The target is an antitoxin Xre/MbcA/ParS-like toxin-binding domain-containing protein from Pseudomonadota.

Target sequence: MADREIDSRVLEVQALAECVFENLLIALDWLAKPNTALGDATPLSCCATATGAQQVRRILLAIEFGGVA

Starting antibody Fv, with heavy (H:) and light (L:) chains numbered sequentially: VH: QVQLQQWGAGLLKPSETLSLTCGVYGESFILSIFSWVRQPPGKRLEWIGEISSTGRTNYHPSLKSRVTISLDMSKNQFSLNLTSVTAADTAVYFCARLSFDRDPGMDPWGQGTLVTVSS VL: DIQMTQSPSFVSASVGDRVTITCRASQGVGNFLAWYQQKPGKAPKLVIYAADKLGSGVPSRFSGSGSGTEFTLTISSLQPEDFATYYCQHLSKGSSFGQGTKLEIK

Folding the sequences together gives this model.
């Protein structure tokens, strides 16, 4: 039950990252690496909670609309 | 720990559709990119395309009009369809996995399937 | 789009020799570069990923270096099992492979 929720959050965040970076590998690489905006946690690890996954989505949208990938 | 096994018909006539399936065993199917690669006899490896666990695809431009890669999450399988084959499509076809949570790079690979298109 | 060029295409060497194979990309690929070993009739086997990291179970005599457009694979002391064809692959924008380097016993 909990694993399915985490898997669903990971898939949603992965799909958004793929859209933002327009590159499947760069999206996976970004999700797997520590991120200073997340206190050096990986975006992937943040998906363990709904709040963490939402924070990752906000970062991805900021990249899409305000920054460089 | 992850193993790939592939299957499908190996002998085709021109204009037929090549159809191969790759099963993924041993670990989670998510956070992965799955690829098809081919190698014509005596020639280099040629990347065909990929599909992520989200279903998003990316194809080599020279094959894009003829290629479909599909994912079945319920069976832990992904497939390759290549339409309108010719003798130029004769090759050994491999499936492969790419994942960044363990060993980034294509590992493991399927065992390979020789596909021959008769002339 | 991104062309991968390997050199040399062919190496004749003896057990114990040091061998270096070079791969050049037509555009920068960052560190999204992998090296593979392939023996006849077999699927390729990952040797190096992320330009310089050893694949699982790969002996430490293999090493990779480089970034951007120029990459090398080095085998510090050849063993009999290392005679094979080696391919580089970029994974930056889609993917493509170099033409291969066949490493043969002298």
């Amino acid at each position: 039950m909990a694993d399915r929720e985490i898997d669903s959050r990971v898939l949603e965040v992965q799909a958004l990252a793929e859209c933002v970076f327009e590159n499947l590998l760069i999206a996976l690489d970004w999700l797997a690496k520590p991120n200073t905006a997340l206190g050096d946690a990986t975006p992937l690890s943040c998906c363990a909670t709904a709040t963490g996954a939402q924070q990752v989505r906000r970062i991805l949208l900021a990249i899409e609309f305000g920054g460089v990938a | 720990q992850v193993q790939l096994q592939q299957w499908g018909a190996g002998l085709l006539k021109p204009s037929e559709t090549l159809s191969l399936t790759c099963g993924v065993y041993g670990e989670s199917f998510i956070l992965s990119i799955f690829s098809w690669v081919r190698q014509p006899p005596g020639k280099r490896l040629e990347w065909i395309g990929e599909i992520s666990s989200t279903g998003r695809t990316n194809y080599h431009p020279s094959l894009k009009s003829r290629v479909t890669i599909s994912l079945d999450m319920s069976k832990n399988q992904f497939s390759l369809n290549l339409t309108s084959v010719t003798a130029a499509d004769t090759a050994v076809y491999f499936c492969a996995r790419l994942s960044f949570d363990r060993d980034p790079g294509m590992d493991p690979w399927g065992q390979g399937t020789l596909v021959t298109v008769s002339s | 789009d991104i062309q991968m060029t390997q050199s040399p295409s062919f190496v004749s060497a003896s057990v114990g020799d040091r061998v270096t194979i070079t791969c050049r990309a037509s555009q920068g690929v960052g560190n999204f570069l992998a090296w593979y070993q392939q023996k006849p009739g077999k699927a390729p086997k990952l040797v190096i990923y992320a330009a310089d990291k050893l694949g699982s179970g790969v002996p430490s005599r293999f090493s990779g270096s480089g970034s951007g457009t120029e990459f090398t694979l080095t085998i510090s002391s050849l063993q009999p099992e290392d005679f094979a064809t080696y391919y580089c692959q970029h994974l930056s924008k889609g993917s493509s492979f170099g033409q291969g380097t066949k490493l043969e016993i002298k």

All structures and changes in binding here are predictions, not measurements.

## Candidate 1: H:E50L/H:S52L

The predicted affinity for H:E50L/H:S52L is severely compromised. In the starting design, both CDR-H2 residues touch target L24, and H:S52 hydrogen-bonds to target E18. Leucine cannot make that bond, a plausible cost, but the variant has no reliable modelled placement and the swaps cannot be separated.

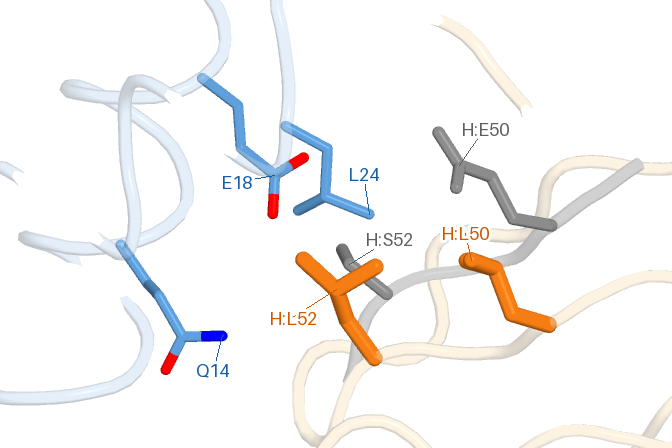
H:E50L/H:S52L near target Q14, E18 and L24, with old side chains gray, new ones orange and target residues blue. The close-ups each come from a single predicted structure, whose polar contacts are dashed; the discussion ignores those that don't recur across predictions.

## Candidate 2: H:L31V

The binder with H:L31V is predicted to roughly match the current lead, still the starting design. In CDR-H1, the leucine reaches target V10, L28 and L44, while the shorter valine keeps only L44. This hydrophobic patch apparently tolerates a smaller side chain.

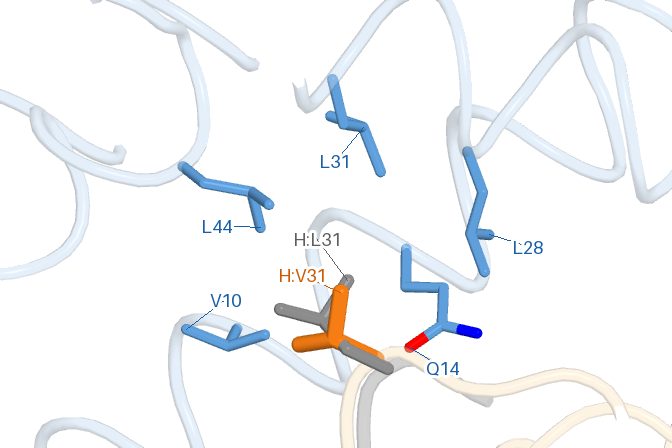
H:L31V near target V10, Q14, L28, L31 and L44.

## Candidate 3: H:T54S

The binder bearing H:T54S is expected to stick about as well as the current lead. Serine keeps threonine's hydrogen bond to target E18 and its contacts with Q14 and A15. Packing against E18 lapses, as does H:L98's contact with target L25. The hydroxyl seems to matter more than the methyl group, and the lead stays.

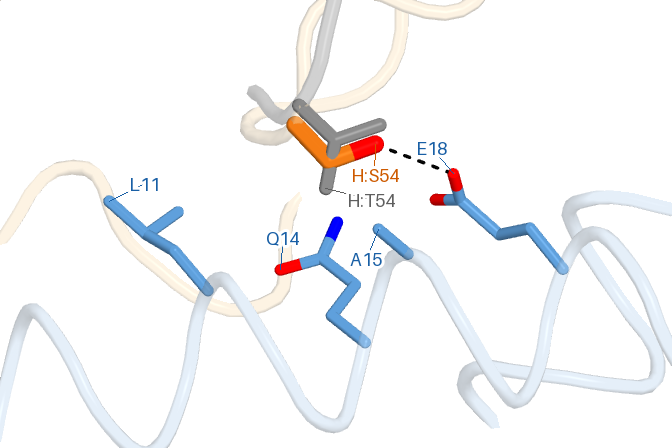
H:T54S near target L11, Q14, A15 and E18.

## Candidate 4: H:S52K/H:F100R

Against the target, the H:S52K/H:F100R variant is predicted to perform far worse than the current lead. Lysine replaces the small hydroxyl partner of target E18, and arginine puts a charge where the CDR-H3 phenylalanine rests on target L25 and L28. Either could be disruptive, but no dependable pose emerges to show how.

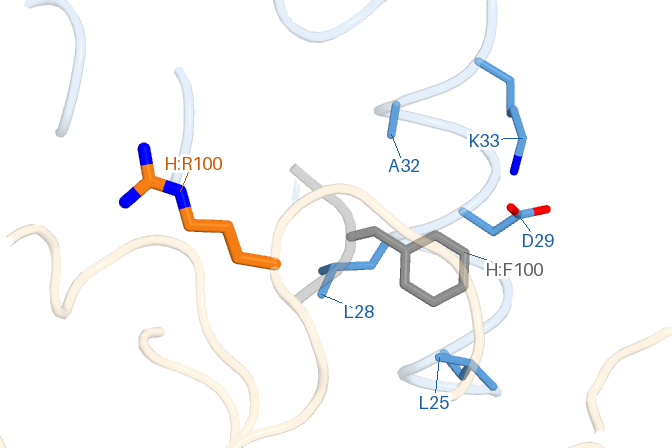
H:F100R, laid onto the earlier design's pose, near target L25, L28, D29, A32 and K33.

## Candidate 5: H:S32I/L:S92W

H:S32I/L:S92W makes predicted binding stronger. In CDR-L3, L:S92's backbone hydrogen bond to target N23 gives way to tryptophan lying against target I26, a contact L:F32 gives up. H:I32, like the serine, only grazes target Q14 and L28, but neighbouring H:L31 gains packing and a backbone hydrogen bond with Q14.

Covering I26 with a large ring is an appealing explanation, though neither swap is tested alone. Both carry forward into the new lead.

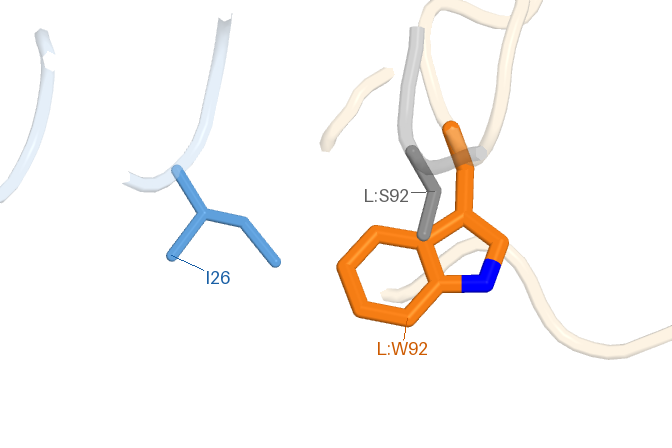
L:S92W beside target I26.

## Candidate 6: H:R56V/H:F100Y

The predicted affinity for H:R56V/H:F100Y is compromised. Valine keeps H:R56's contact with target L24 but loses E18, removing a positive charge beside that acid. Tyrosine keeps target L28 but loses L25. The lost charge pairing may matter, though either swap could be responsible.

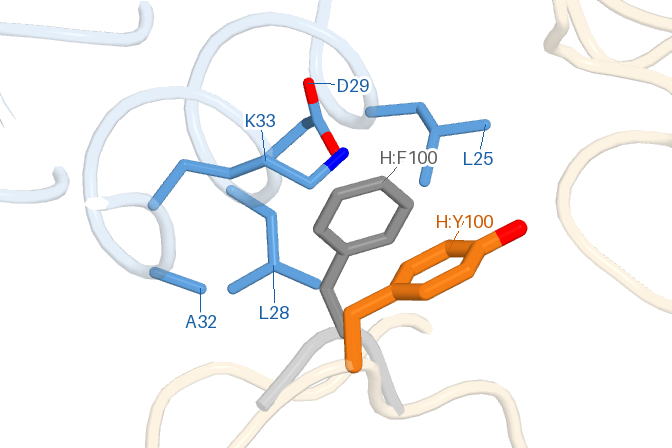
H:F100Y near target L25, L28, D29, A32 and K33.

## Candidate 7: H:S52T

The binder with H:S52T is predicted to underperform the current lead by a wide margin. Threonine retains the hydrogen bond to target E18 and the contact with L24, and even adds packing against E18. Elsewhere, H:L31 loses its hold on target Q14. The local contacts do not explain so large a drop; perhaps this site has no room for anything bigger than serine.

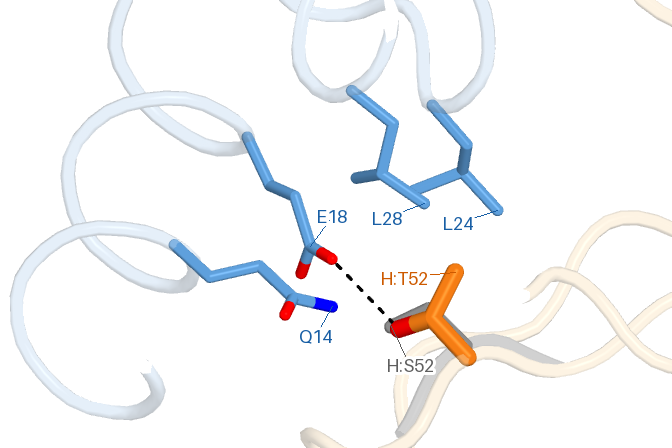
H:S52T near target Q14, E18, L24 and L28.

## Candidate 8: H:T54N

The binder bearing H:T54N is expected to stick far worse than the current lead. Asparagine still hydrogen-bonds to target E18 and touches A15, but no longer nestles against Q14 or E18. Since serine is tolerated here, a compact hydroxyl probably fits this helix surface better than a longer amide.

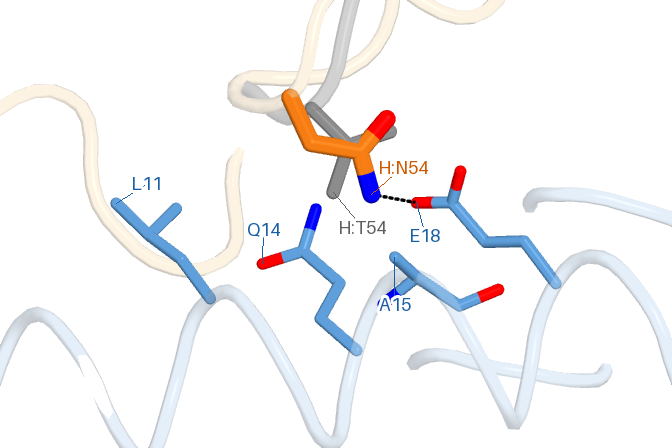
H:T54N near target L11, Q14, A15 and E18.

## Candidate 9: H:I32S/H:F100W

Against the target, the H:I32S/H:F100W variant is predicted to perform on par with the current lead. Tryptophan keeps target L25 and L28 and adds D29, while L:F32 regains target I26. The restored H:S32 remains peripheral, and H:L31 gains target V10 but loses target Q14 and L31. Gains and losses may cancel, and neither swap is kept.

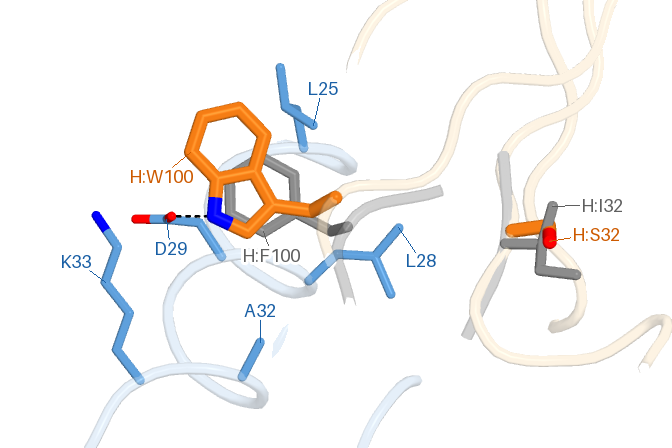
H:I32S/H:F100W, with target L25, L28, D29, A32 and K33.

## Candidate 10: H:T54S/H:L98F

H:T54S/H:L98F makes predicted binding weaker. H:S54 again keeps the hydrogen bond to target E18 while shedding packing against it. In CDR-H3, H:F98 presses on target L25, which the leucine only brushes in this lead. However, H:I30 loses target D7 and V10, and H:L31 loses its backbone bond to target Q14.

H:T54S alone is neutral in the starting design, so suspicion falls on the bulkier phenylalanine, which may shift the binder.

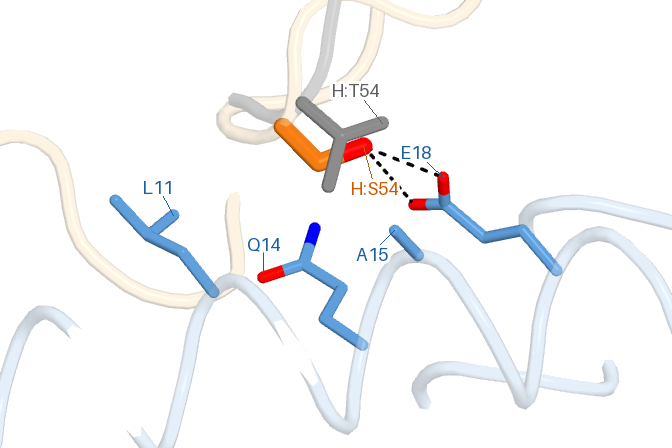
H:T54S near target L11, Q14, A15 and E18.

## Candidate 11: H:I33Y/H:S52H

The predicted affinity for H:I33Y/H:S52H is badly compromised. In the lead, H:I33 sits against target L24 and L28, and H:S52 meets target E18 and L24. Two rings could overcrowd the space around L24, but the modelled complex is too uncertain to confirm this.

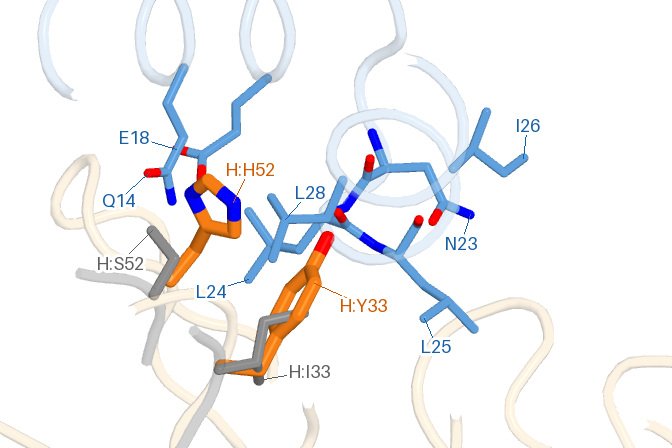
H:I33Y/H:S52H, laid onto the earlier design's pose, near target Q14, E18, N23, L24, L25, I26 and L28.

## Candidate 12: H:S53N/H:F100W

The binder with H:S53N/H:F100W is predicted to outbind the current lead. Asparagine preserves serine's hydrogen bond to target Q14, and tryptophan holds target L28 while trading L25 for A32. H:T54 gains target L11, whereas H:I30 loses target V10 and H:L31 loses target Q14.

The amide suits a glutamine partner, and the broad ring may suit the helix face, but their shares of the gain are unknown. Both swaps join the lead.

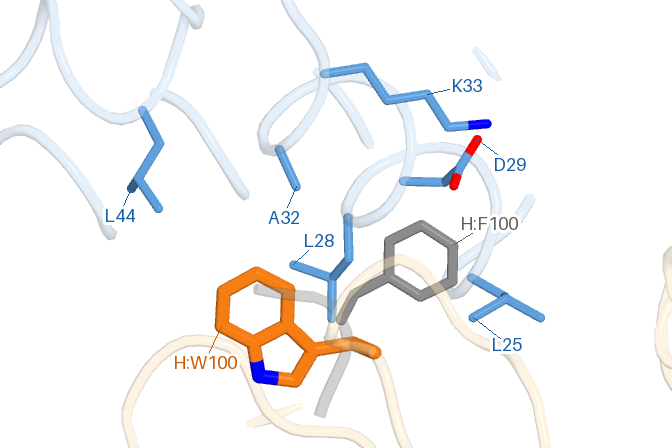
H:F100W near target L25, L28, D29, A32, K33 and L44.

## Candidate 13: H:N53F

The binder bearing H:N53F is expected to stick much worse than the current lead. Phenylalanine exchanges the hydrogen bond to target Q14 for a hydrophobic contact with target L11. Serine and asparagine both make that bond, which suggests that this position needs a polar partner for Q14.

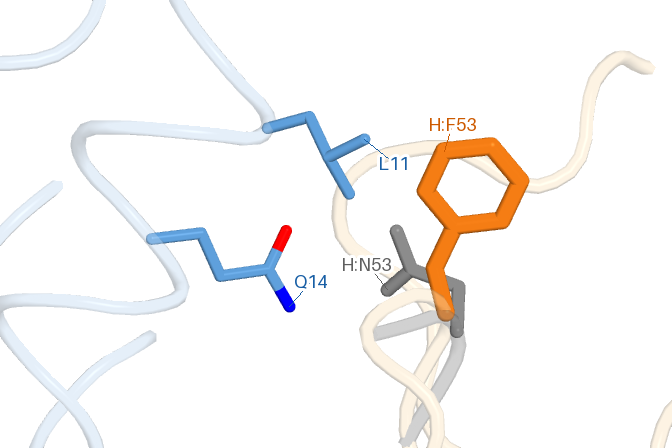
H:N53F near target L11 and Q14.

## Candidate 14: H:N53L/H:T54I

Against the target, the H:N53L/H:T54I variant is predicted to perform far worse than the current lead. These hydrophobic side chains cannot supply the hydrogen bonds from H:N53 to target Q14 and from H:T54 to target E18. Losing both is a likely cause, although no trustworthy binding pose is found.

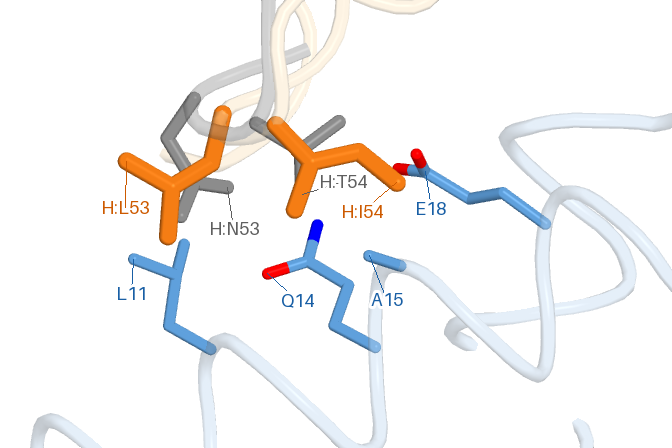
H:N53L/H:T54I, laid onto the earlier design's pose, near target L11, Q14, A15 and E18.

## Candidate 15: H:D107H

H:D107H makes predicted binding stronger. Neither residue at this CDR-H3 position touches the target consistently, yet H:I30 regains target V10 and H:L31 regains packing against target Q14. The effect is presumably indirect, perhaps through loop shape or the removal of a negative charge near an acidic target. The swap is kept.

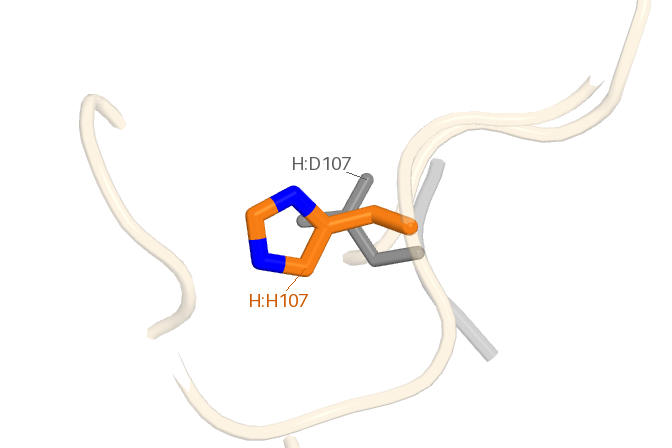
H:D107H, with no target residue close enough to be drawn.

## The resulting design

Candidate 15 is the best overall, carrying H:S32I/H:S53N/H:F100W/H:D107H/L:S92W. It is predicted to bind far better than the starting design, with a confidently modelled interface.

Final sequence: VH: QVQLQQWGAGLLKPSETLSLTCGVYGESFILIIFSWVRQPPGKRLEWIGEISNTGRTNYHPSLKSRVTISLDMSKNQFSLNLTSVTAADTAVYFCARLSWDRDPGMHPWGQGTLVTVSS VL: DIQMTQSPSFVSASVGDRVTITCRASQGVGNFLAWYQQKPGKAPKLVIYAADKLGSGVPSRFSGSGSGTEFTLTISSLQPEDFATYYCQHLWKGSSFGQGTKLEIK

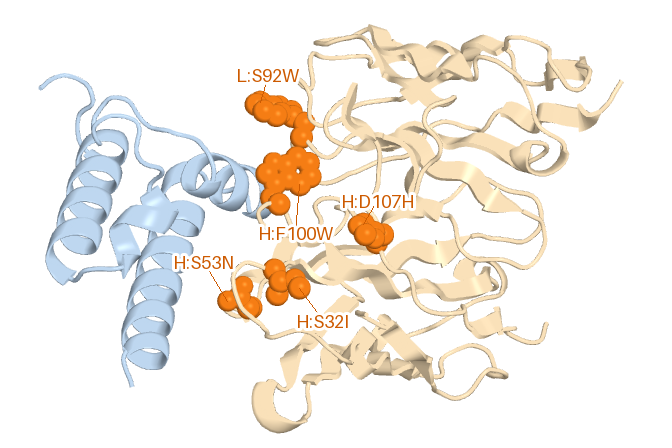
The whole final complex, with the target pale blue, the binder pale orange and side chains that differ from the start as orange spheres.

## What this target wants

The predictions favor compact polar side chains in CDR-H2, facing target Q14 and E18: serine at H:52, asparagine or serine at H:53, and threonine or serine at H:54. H:R56 beside target E18 and H:E50 against target L24 are worth retaining, though neither is changed alone.

Elsewhere they favor hydrophobic cover. H:I30 meets target D7 and V10, H:L31 reaches target V10, L28 and L44 (valine is tolerated), and H:I33 covers target L24, L25 and L28. H:L98, L:F32 and L:L91 also gather around target L25. Tryptophans at H:100 and L:92 each arrive with an improving pair of swaps. In the final model, H:W100 spans target L25, L28 and D29 and hydrogen-bonds to D29, while L:W92 covers target I26. Away from the contacts, histidine is preferred to aspartate at H:107.

The predictions argue against enlarging H:52, making H:53 hydrophobic, or putting asparagine at H:54. On weaker evidence from paired swaps, they also disfavor rings at H:33 and H:98, isoleucine at H:54, and arginine or tyrosine at H:100.